User: The target is the DUF7344 domain-containing protein from Halosimplex: MTVDDEDELDTAFELLADRRRRAVVEFLRAAPRGALELPALVDAVATECEADPDALASSLHHRHLPKLDDAGVVEFDREEGVVSYDSHPLVERCLDVAQSYRSDQWMHRSSKSD

The starting nanobody, numbered sequentially along its chain, is: EVQLVESGGGLVQPGGSLRLSCAASGRTFNTRMLGWFRQAPGKGRELVASITRRIGSTYYPDSVEGRFTISRDNAKRMVYLQMNSLRAEDTAVYYCAAEVVLEDGSLEDYWGQGTQVTVSS

The predicted pose of the binder on its target:
């Protein structure tokens, strides 16, 4: 393992420490051709995160999407208003672990009710 | 309140396939996860597939990975489990389940009555 591997880990964990950024990546990678128009992405993420759509639109545009774009996880085409997912193996593996964790918690809670 | 009704269980030979269906009704708006659990006689209940309702992210334990596929159709309020390459150890009662976020932020699980799957020669 190299120093560059540790920098990639730091970047991935920072990017994924925010629920809204996780939802952005998940919705994009599930979308046809890995892309969504910004209004559709805002609506989907606002519903998932129970956030005010207007406030979310502002924070996605000015903070979250630029951060994901700078890291090479998404491409934000401001002129067309489209956000697309750039395949990122480390981010994908981290999100898979997150889903495994959520499912384990559900199973653990459900088995206790018996 | 969410109601879940499973169908598609039955008797199948080893190596065979079955597709389970689950119809959801009631107040399904706040469902966070949908899934399939199974319980064999004398064993605890185990999760065999889950899917997040809005995003569609899936999870499978190692025992069924590559053989089972969960899917959902939110418009029809349906959840499916495609089971391929069935083995005797897959014999169990299969339950559809929904994890729902209540108004106070707490989580509540809803369960179907279960459908029997028997894998035997």
């Amino acid at each position: 393992m190299t120093v560059d591997d540790e920098d990639e880990l730091d970047t991935a964990f920072e990017l994924l420490a925010d629920r809204r950024r996780r939802a952005v990546v998940e919705f994009l990678r599930a979308a046809p051709r890995g892309a969504l128009e910004l209004p559709a992405l805002v609506d989907a993420v606002a519903t998932e995160c129970e956030a005010d759509p207007d406030a979310l639109a502002s924070s996605l545009h000015h903070r979250h999407l630029p951060k994901l774009d700078d890291a090479g996880v998404v491409e934000f085409d401001r002129e067309e208003g489209v956000v697309s997912y750039d395949s990122h193996p480390l981010v994908e593996r981290c999100l898979d672990v997150a889903q495994s964790y959520r499912s384990d918690q559900w199973m653990h809670r459900s088995s206790k009710s018996d | 309140e969410v109601q879940l009704v499973e169908s598609g269980g039955g008797l199948v030979q080893p190596g065979g396939s079955l597709r389970l269906s689950c119809a959801a009704s009631g107040r399904t708006f706040n469902t966070r996860m949908l899934g399939w659990f199974r319980q064999a006689p004398g064993k605890g209940r185990e999760l065999v597939a889950s899917i997040t309702r809005r995003i569609g992210s899936t999870y499978y334990p190692d025992s069924v990975e590559g053989r089972f596929t969960i899917s959902r159709d939110n418009a029809k309020r349906m959840v499916y489990l495609q089971m391929n390459s069935l083995r005797a150890e897959d014999t169990a009662v299969y339950y559809c389940a929904a994890e729902v976020v209540l108004e106070d932020g707490s989580l509540e699980d809803y369960w179907g009555q279960g459908t029997q799957v028997t894998v035997s020669s």

Advisor: All structures and binding outcomes here are computational predictions, and none has been measured.

User: What does p.Leu34Tyr do in CDR1?

Advisor: It ranks about level with the starting design, which remains the template. Leucine and tyrosine both merely graze the target's Trp106, so the added ring seems to contribute little.

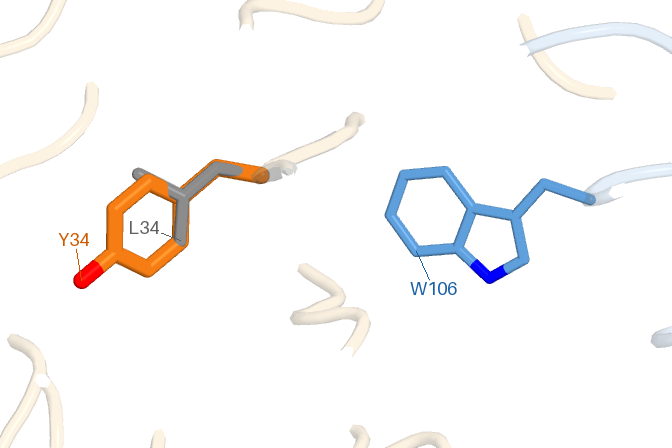
The p.Leu34Tyr mutation near Trp106, with the old side chain gray, the new one orange and target residues blue. Each close-up shows one of several predicted models, with close polar atoms joined by dashes; a bond that most other predictions lack is treated as absent in the text.

User: And p.Leu34Tyr/p.Tyr59Glu, which also alters CDR2?

Advisor: This candidate underperforms in silico and is dropped. The binder's Tyr59 rests against target Ser100 and Ser103, while the mutant has no reliable binding pose. Since p.Leu34Tyr alone is neutral, suspicion falls on trading that broad ring for a charged carboxylate.

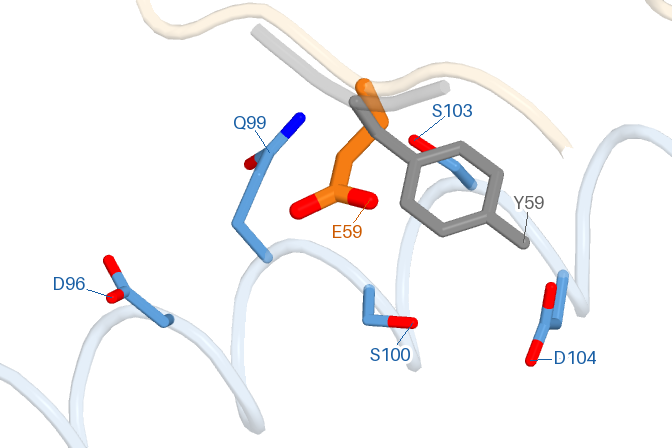
The p.Tyr59Glu mutation with target Asp96, Gln99, Ser100, Ser103 and Asp104.

User: How does p.Phe29Asp/p.Leu34Trp fare, with both in CDR1?

Advisor: It comes out ahead in the prediction and becomes the template. Binder position 29 has no consistent target contact before or after, and Trp34, like leucine, only brushes target Trp106. Framework Phe37 and Leu47 even lose contact with target Met107 and Trp106, respectively. The contacts don't explain the gain, and neither mutation can be credited alone.

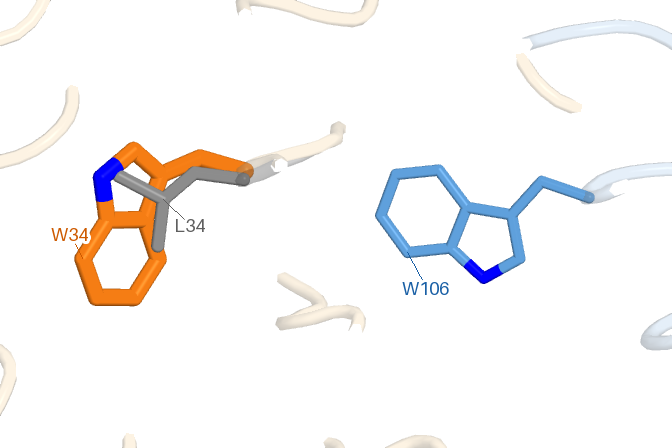
The p.Leu34Trp mutation beside target Trp106.

User: What about p.Asp109Glu in CDR3?

Advisor: It ranks far worse, so aspartate stays. The binder's Asp109 lies against target Trp106, hydrogen-bonds to it and Ser110, and forms a salt bridge with Arg109. Glutamate keeps the charge, yet the complex cannot be placed reliably, suggesting that one extra methylene spoils the geometry.

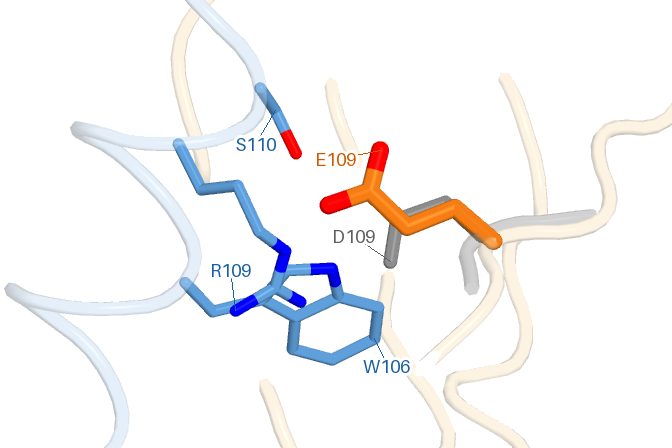
The p.Asp109Glu variant overlaid on the template's pose, with target Trp106, Arg109 and Ser110.

User: How does p.Ser57Tyr/p.Ala98Ser compare, spanning CDR2 and CDR3?

Advisor: It falls far behind in the prediction and is discarded. The binder's Ser57 touches target Gln99; tyrosine also reaches Glu26 and Leu95 and hydrogen-bonds to Arg29 and Asp96. Binder position 98 skims target Trp106 either way. The richer contacts don't account for the loss, which could stem from either mutation.

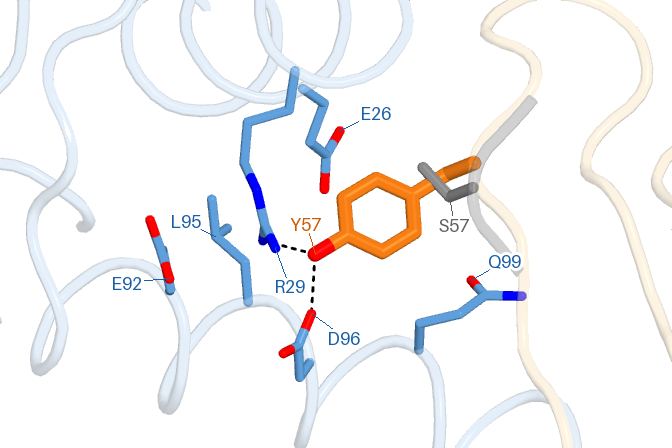
The p.Ser57Tyr mutation with target Glu26, Arg29, Glu92, Leu95, Asp96 and Gln99.

User: What happens with p.Asp109Lys?

Advisor: It underperforms heavily in silico, and the template stands. Aspartate's hydrogen bonds and salt bridge give way to an uncertain pose. Lysine would bring positive charge toward target Arg109, but glutamate also fares badly, so length probably matters too.

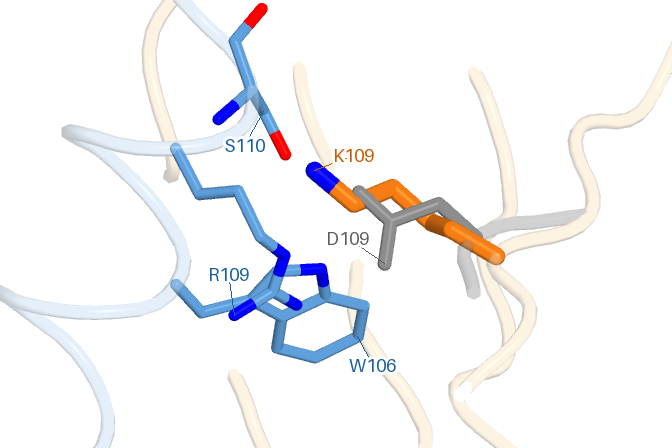
The p.Asp109Lys variant overlaid on the template's pose, with target Trp106, Arg109 and Ser110.

User: And p.Met33Leu in CDR1?

Advisor: This candidate ranks much worse, so methionine is retained. Both side chains meet target Arg102 and Trp106. Elsewhere, binder Leu47 regains target Trp106 and binder Arg54 hydrogen-bonds to the target's Thr47 backbone, while binder Ser57 loses Gln99. These shifts hardly explain the drop; perhaps flexible, unbranched methionine fits more snugly.

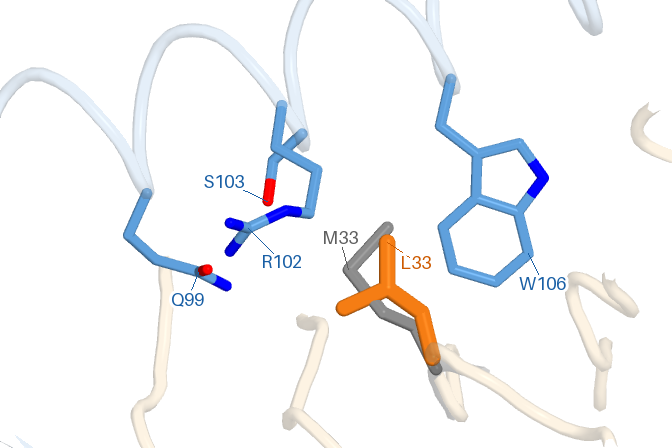
The p.Met33Leu mutation with target Gln99, Arg102, Ser103 and Trp106.

User: Where does p.Leu107Val, in CDR3, land?

Advisor: It comes out roughly even in the prediction, leaving the template unchanged. Leucine leans on target Arg109, which the shorter valine scarcely reaches, and binder Met33 loses contact with target Arg102. Neither loss appears costly.

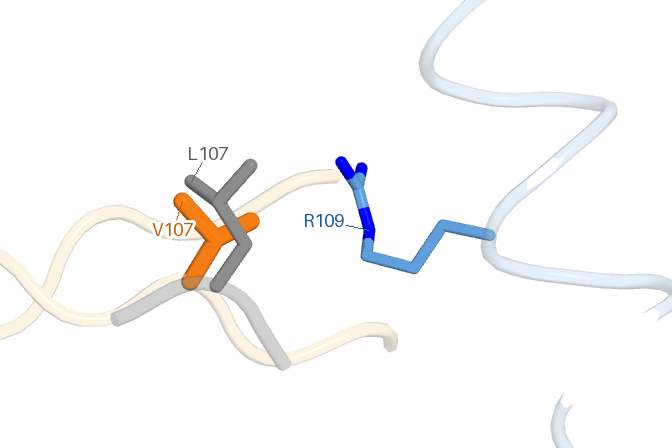
The p.Leu107Val mutation beside target Arg109.

User: And p.Leu107Phe?

Advisor: It outperforms the template in silico and replaces it. Phenylalanine keeps the contact with target Arg109, and its aromatic face may suit the flat, positive guanidinium group better than leucine or valine does. In CDR2, Arg54 gains target Phe27, while Ser50 and Ile55 lose target Trp106 and Glu48, respectively, so the effect may not be purely local.

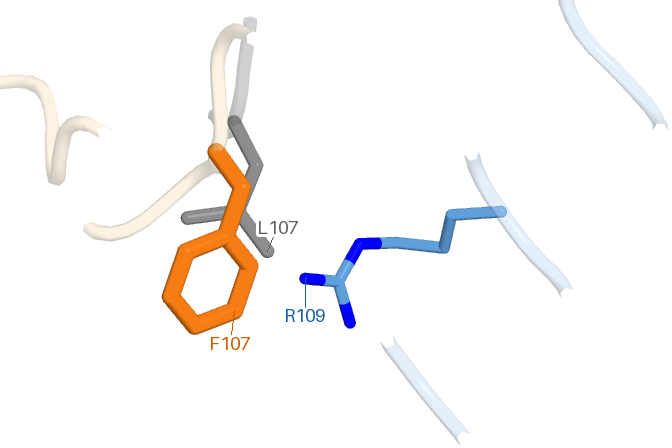
The p.Leu107Phe mutation beside target Arg109.

User: What comes of p.Thr58Gln/p.Ala97Glu, in CDR2 and CDR3?

Advisor: The pair ranks far worse and is set aside. In the template, Thr58 grazes target Gln99 and Ala97 sits against target Trp106; the candidate has no dependable pose. A larger, charged side chain could crowd that indole ring, though the two mutations' effects cannot be separated.

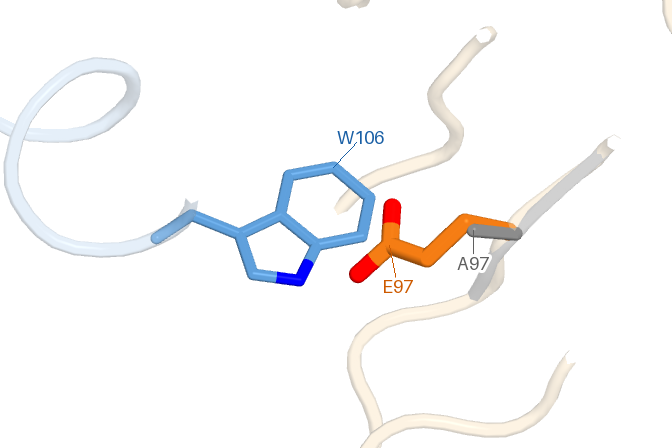
The p.Ala97Glu mutation overlaid on the template's pose, beside target Trp106.

User: How about p.Ile55His in CDR2?

Advisor: It comes out far behind in the prediction, so isoleucine remains. The binder's Ile55 nestles against target Glu26 and Phe27, whereas histidine leaves the binding arrangement unresolved. A polar imidazole is probably a poor substitute for an aliphatic group beside that phenyl ring.

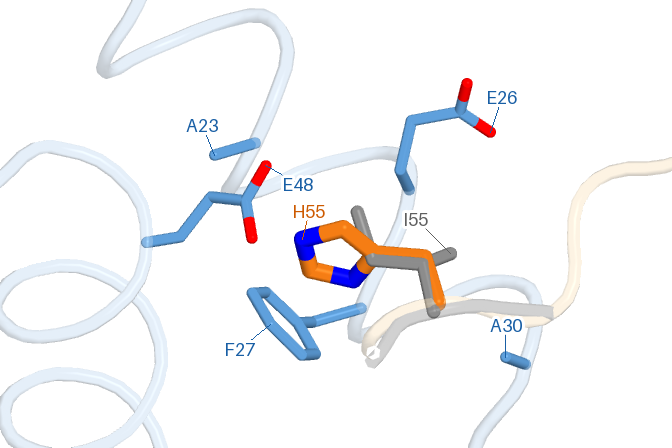
The p.Ile55His variant overlaid on the template's pose, with target Ala23, Glu26, Phe27, Ala30 and Glu48.

User: What does p.Thr52Asn do in the same loop?

Advisor: It performs about the same in silico and is not adopted. Threonine lightly touches target Gln99, and asparagine brushes both Gln99 and Glu48. Binder Ile55 regains target Glu48, Ser57 switches its hydrogen bond from target Glu26 to Gln99, and Ser50 loses its own to Gln99. These exchanges seem to cancel out.

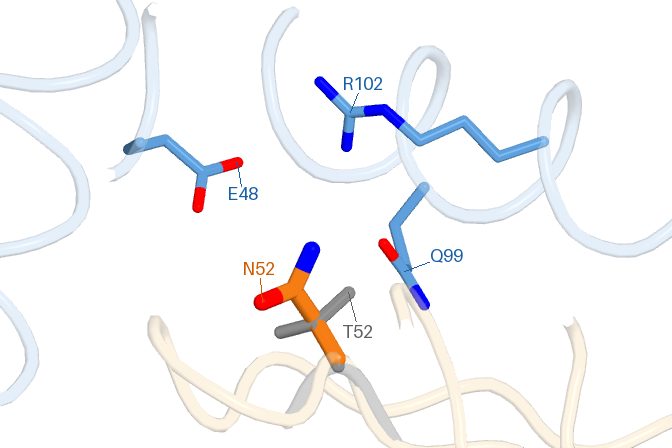
The p.Thr52Asn mutation with target Glu48, Gln99 and Arg102.

User: And p.Ser57Arg?

Advisor: It ranks better and becomes the template. Serine hydrogen-bonds to target Glu26 and touches Gln99. Arginine extends along the target's Glu26, Arg29, Leu95 and Gln99, forming salt bridges with Glu26, Glu92 and Asp96. Pairing with this acidic cluster plausibly outweighs repulsion from Arg29. Binder Arg54 also gains a hydrogen bond to the target's Ala44 backbone.

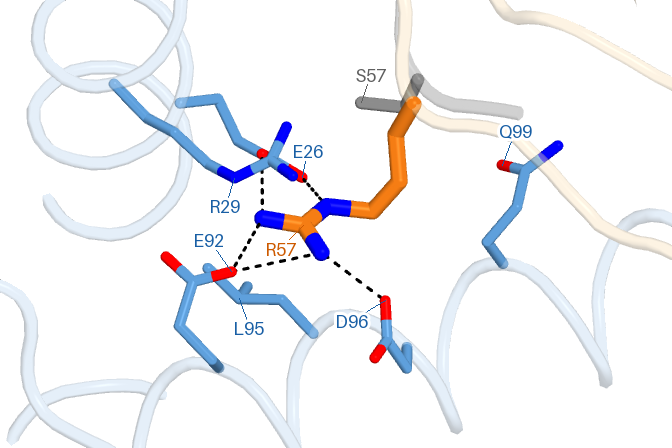
The p.Ser57Arg mutation with target Glu26, Arg29, Glu92, Leu95, Asp96 and Gln99.

User: How does p.Ser50Arg, also in CDR2, fare?

Advisor: It underperforms by a wide margin in silico, so serine is kept. The binder's Ser50 hydrogen-bonds to target Gln99 and Ser103; with arginine, no convincing pose emerges. A small hydroxyl suits these neutral polar partners, and a long, charged chain probably lacks room.

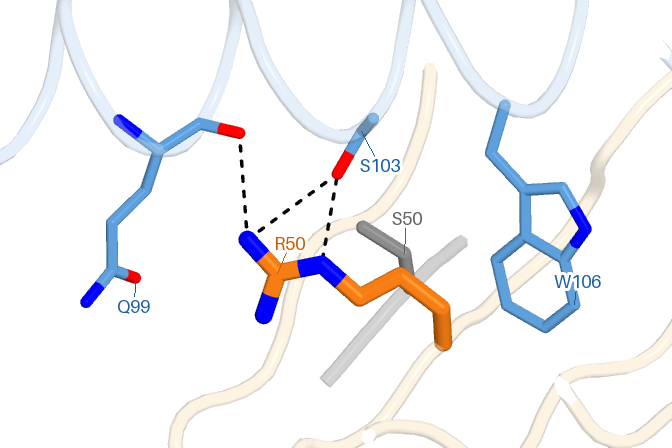
The p.Ser50Arg mutation with target Gln99, Ser103 and Trp106.

User: What about p.Gly35Trp in CDR1?

Advisor: This candidate ranks much worse and is not carried forward. Glycine makes only glancing contact with target Trp106, and the mutant cannot be positioned with confidence. Having no side chain, glycine may leave the space that the target's indole needs.

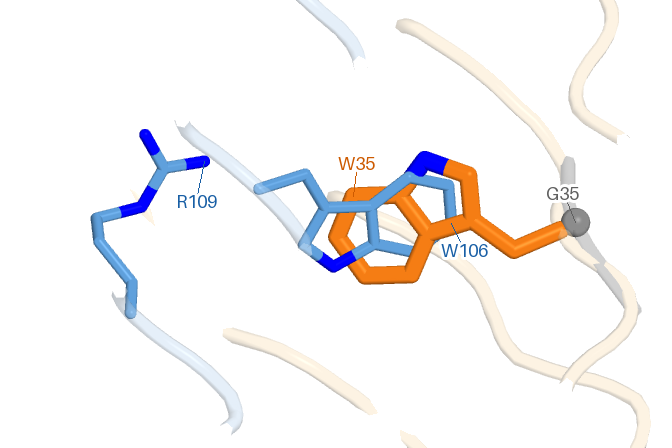
The p.Gly35Trp variant overlaid on the template's pose, with target Trp106 and Arg109.

User: And p.Ala97Leu in CDR3?

Advisor: It lands far behind in the prediction, and the template holds. Alanine's methyl group meets target Trp106, but leucine yields no trustworthy pose. The earlier candidate carrying glutamate here also drops sharply, consistent with too little room for either side chain.

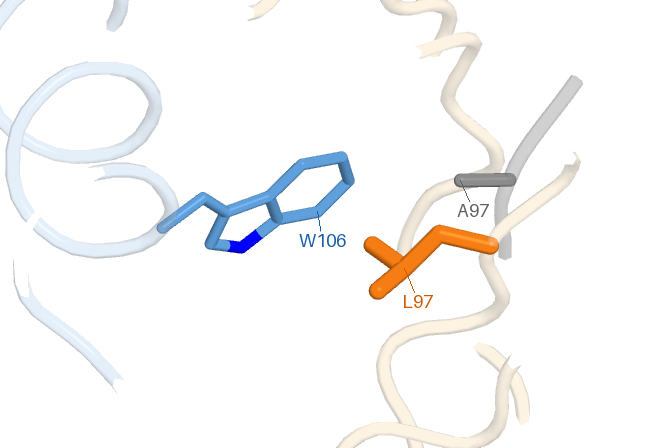
The p.Ala97Leu mutation beside target Trp106.

User: Which design is best overall?

Advisor: The one carrying p.Phe29Asp/p.Leu34Trp/p.Ser57Arg/p.Leu107Phe ranks far better than the start, with a confidently predicted interface: EVQLVESGGGLVQPGGSLRLSCAASGRTDNTRMWGWFRQAPGKGRELVASITRRIGRTYYPDSVEGRFTISRDNAKRMVYLQMNSLRAEDTAVYYCAAEVVLEDGSFEDYWGQGTQVTVSS

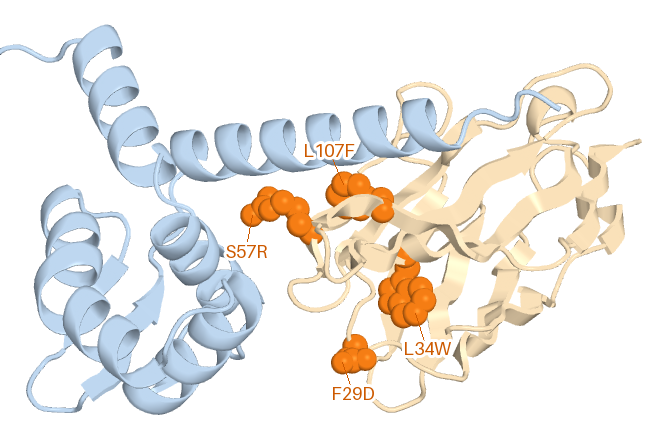
The final complex, with the target pale blue, the binder pale orange and the side chains that differ from the start as orange spheres.

User: What does this target want from a binder?

Advisor: The predictions favor a close fit around the target's helical Trp106, lined by binder Met33, Phe37, Ala97, Glu99 and Asp109. They prefer methionine at 33, short acidic aspartate at 109, and minimal bulk at 35 and 97. Target Arg109 pairs with binder Glu99 and favors an aromatic neighbor at binder position 107.

In CDR2, they favor arginine at 57 for the target's Glu26, Glu92 and Asp96, aliphatic isoleucine at 55 for Phe27, small polar serine at 50 for Gln99 and Ser103, and tyrosine at 59 over Ser100 and Ser103. Binder positions 34 and 52 look more forgiving.

They argue against crowding target Trp106, branching at binder position 33, lengthening or reversing the charge at 109, and placing arginine at 50, histidine at 55 or, probably, glutamate at 59.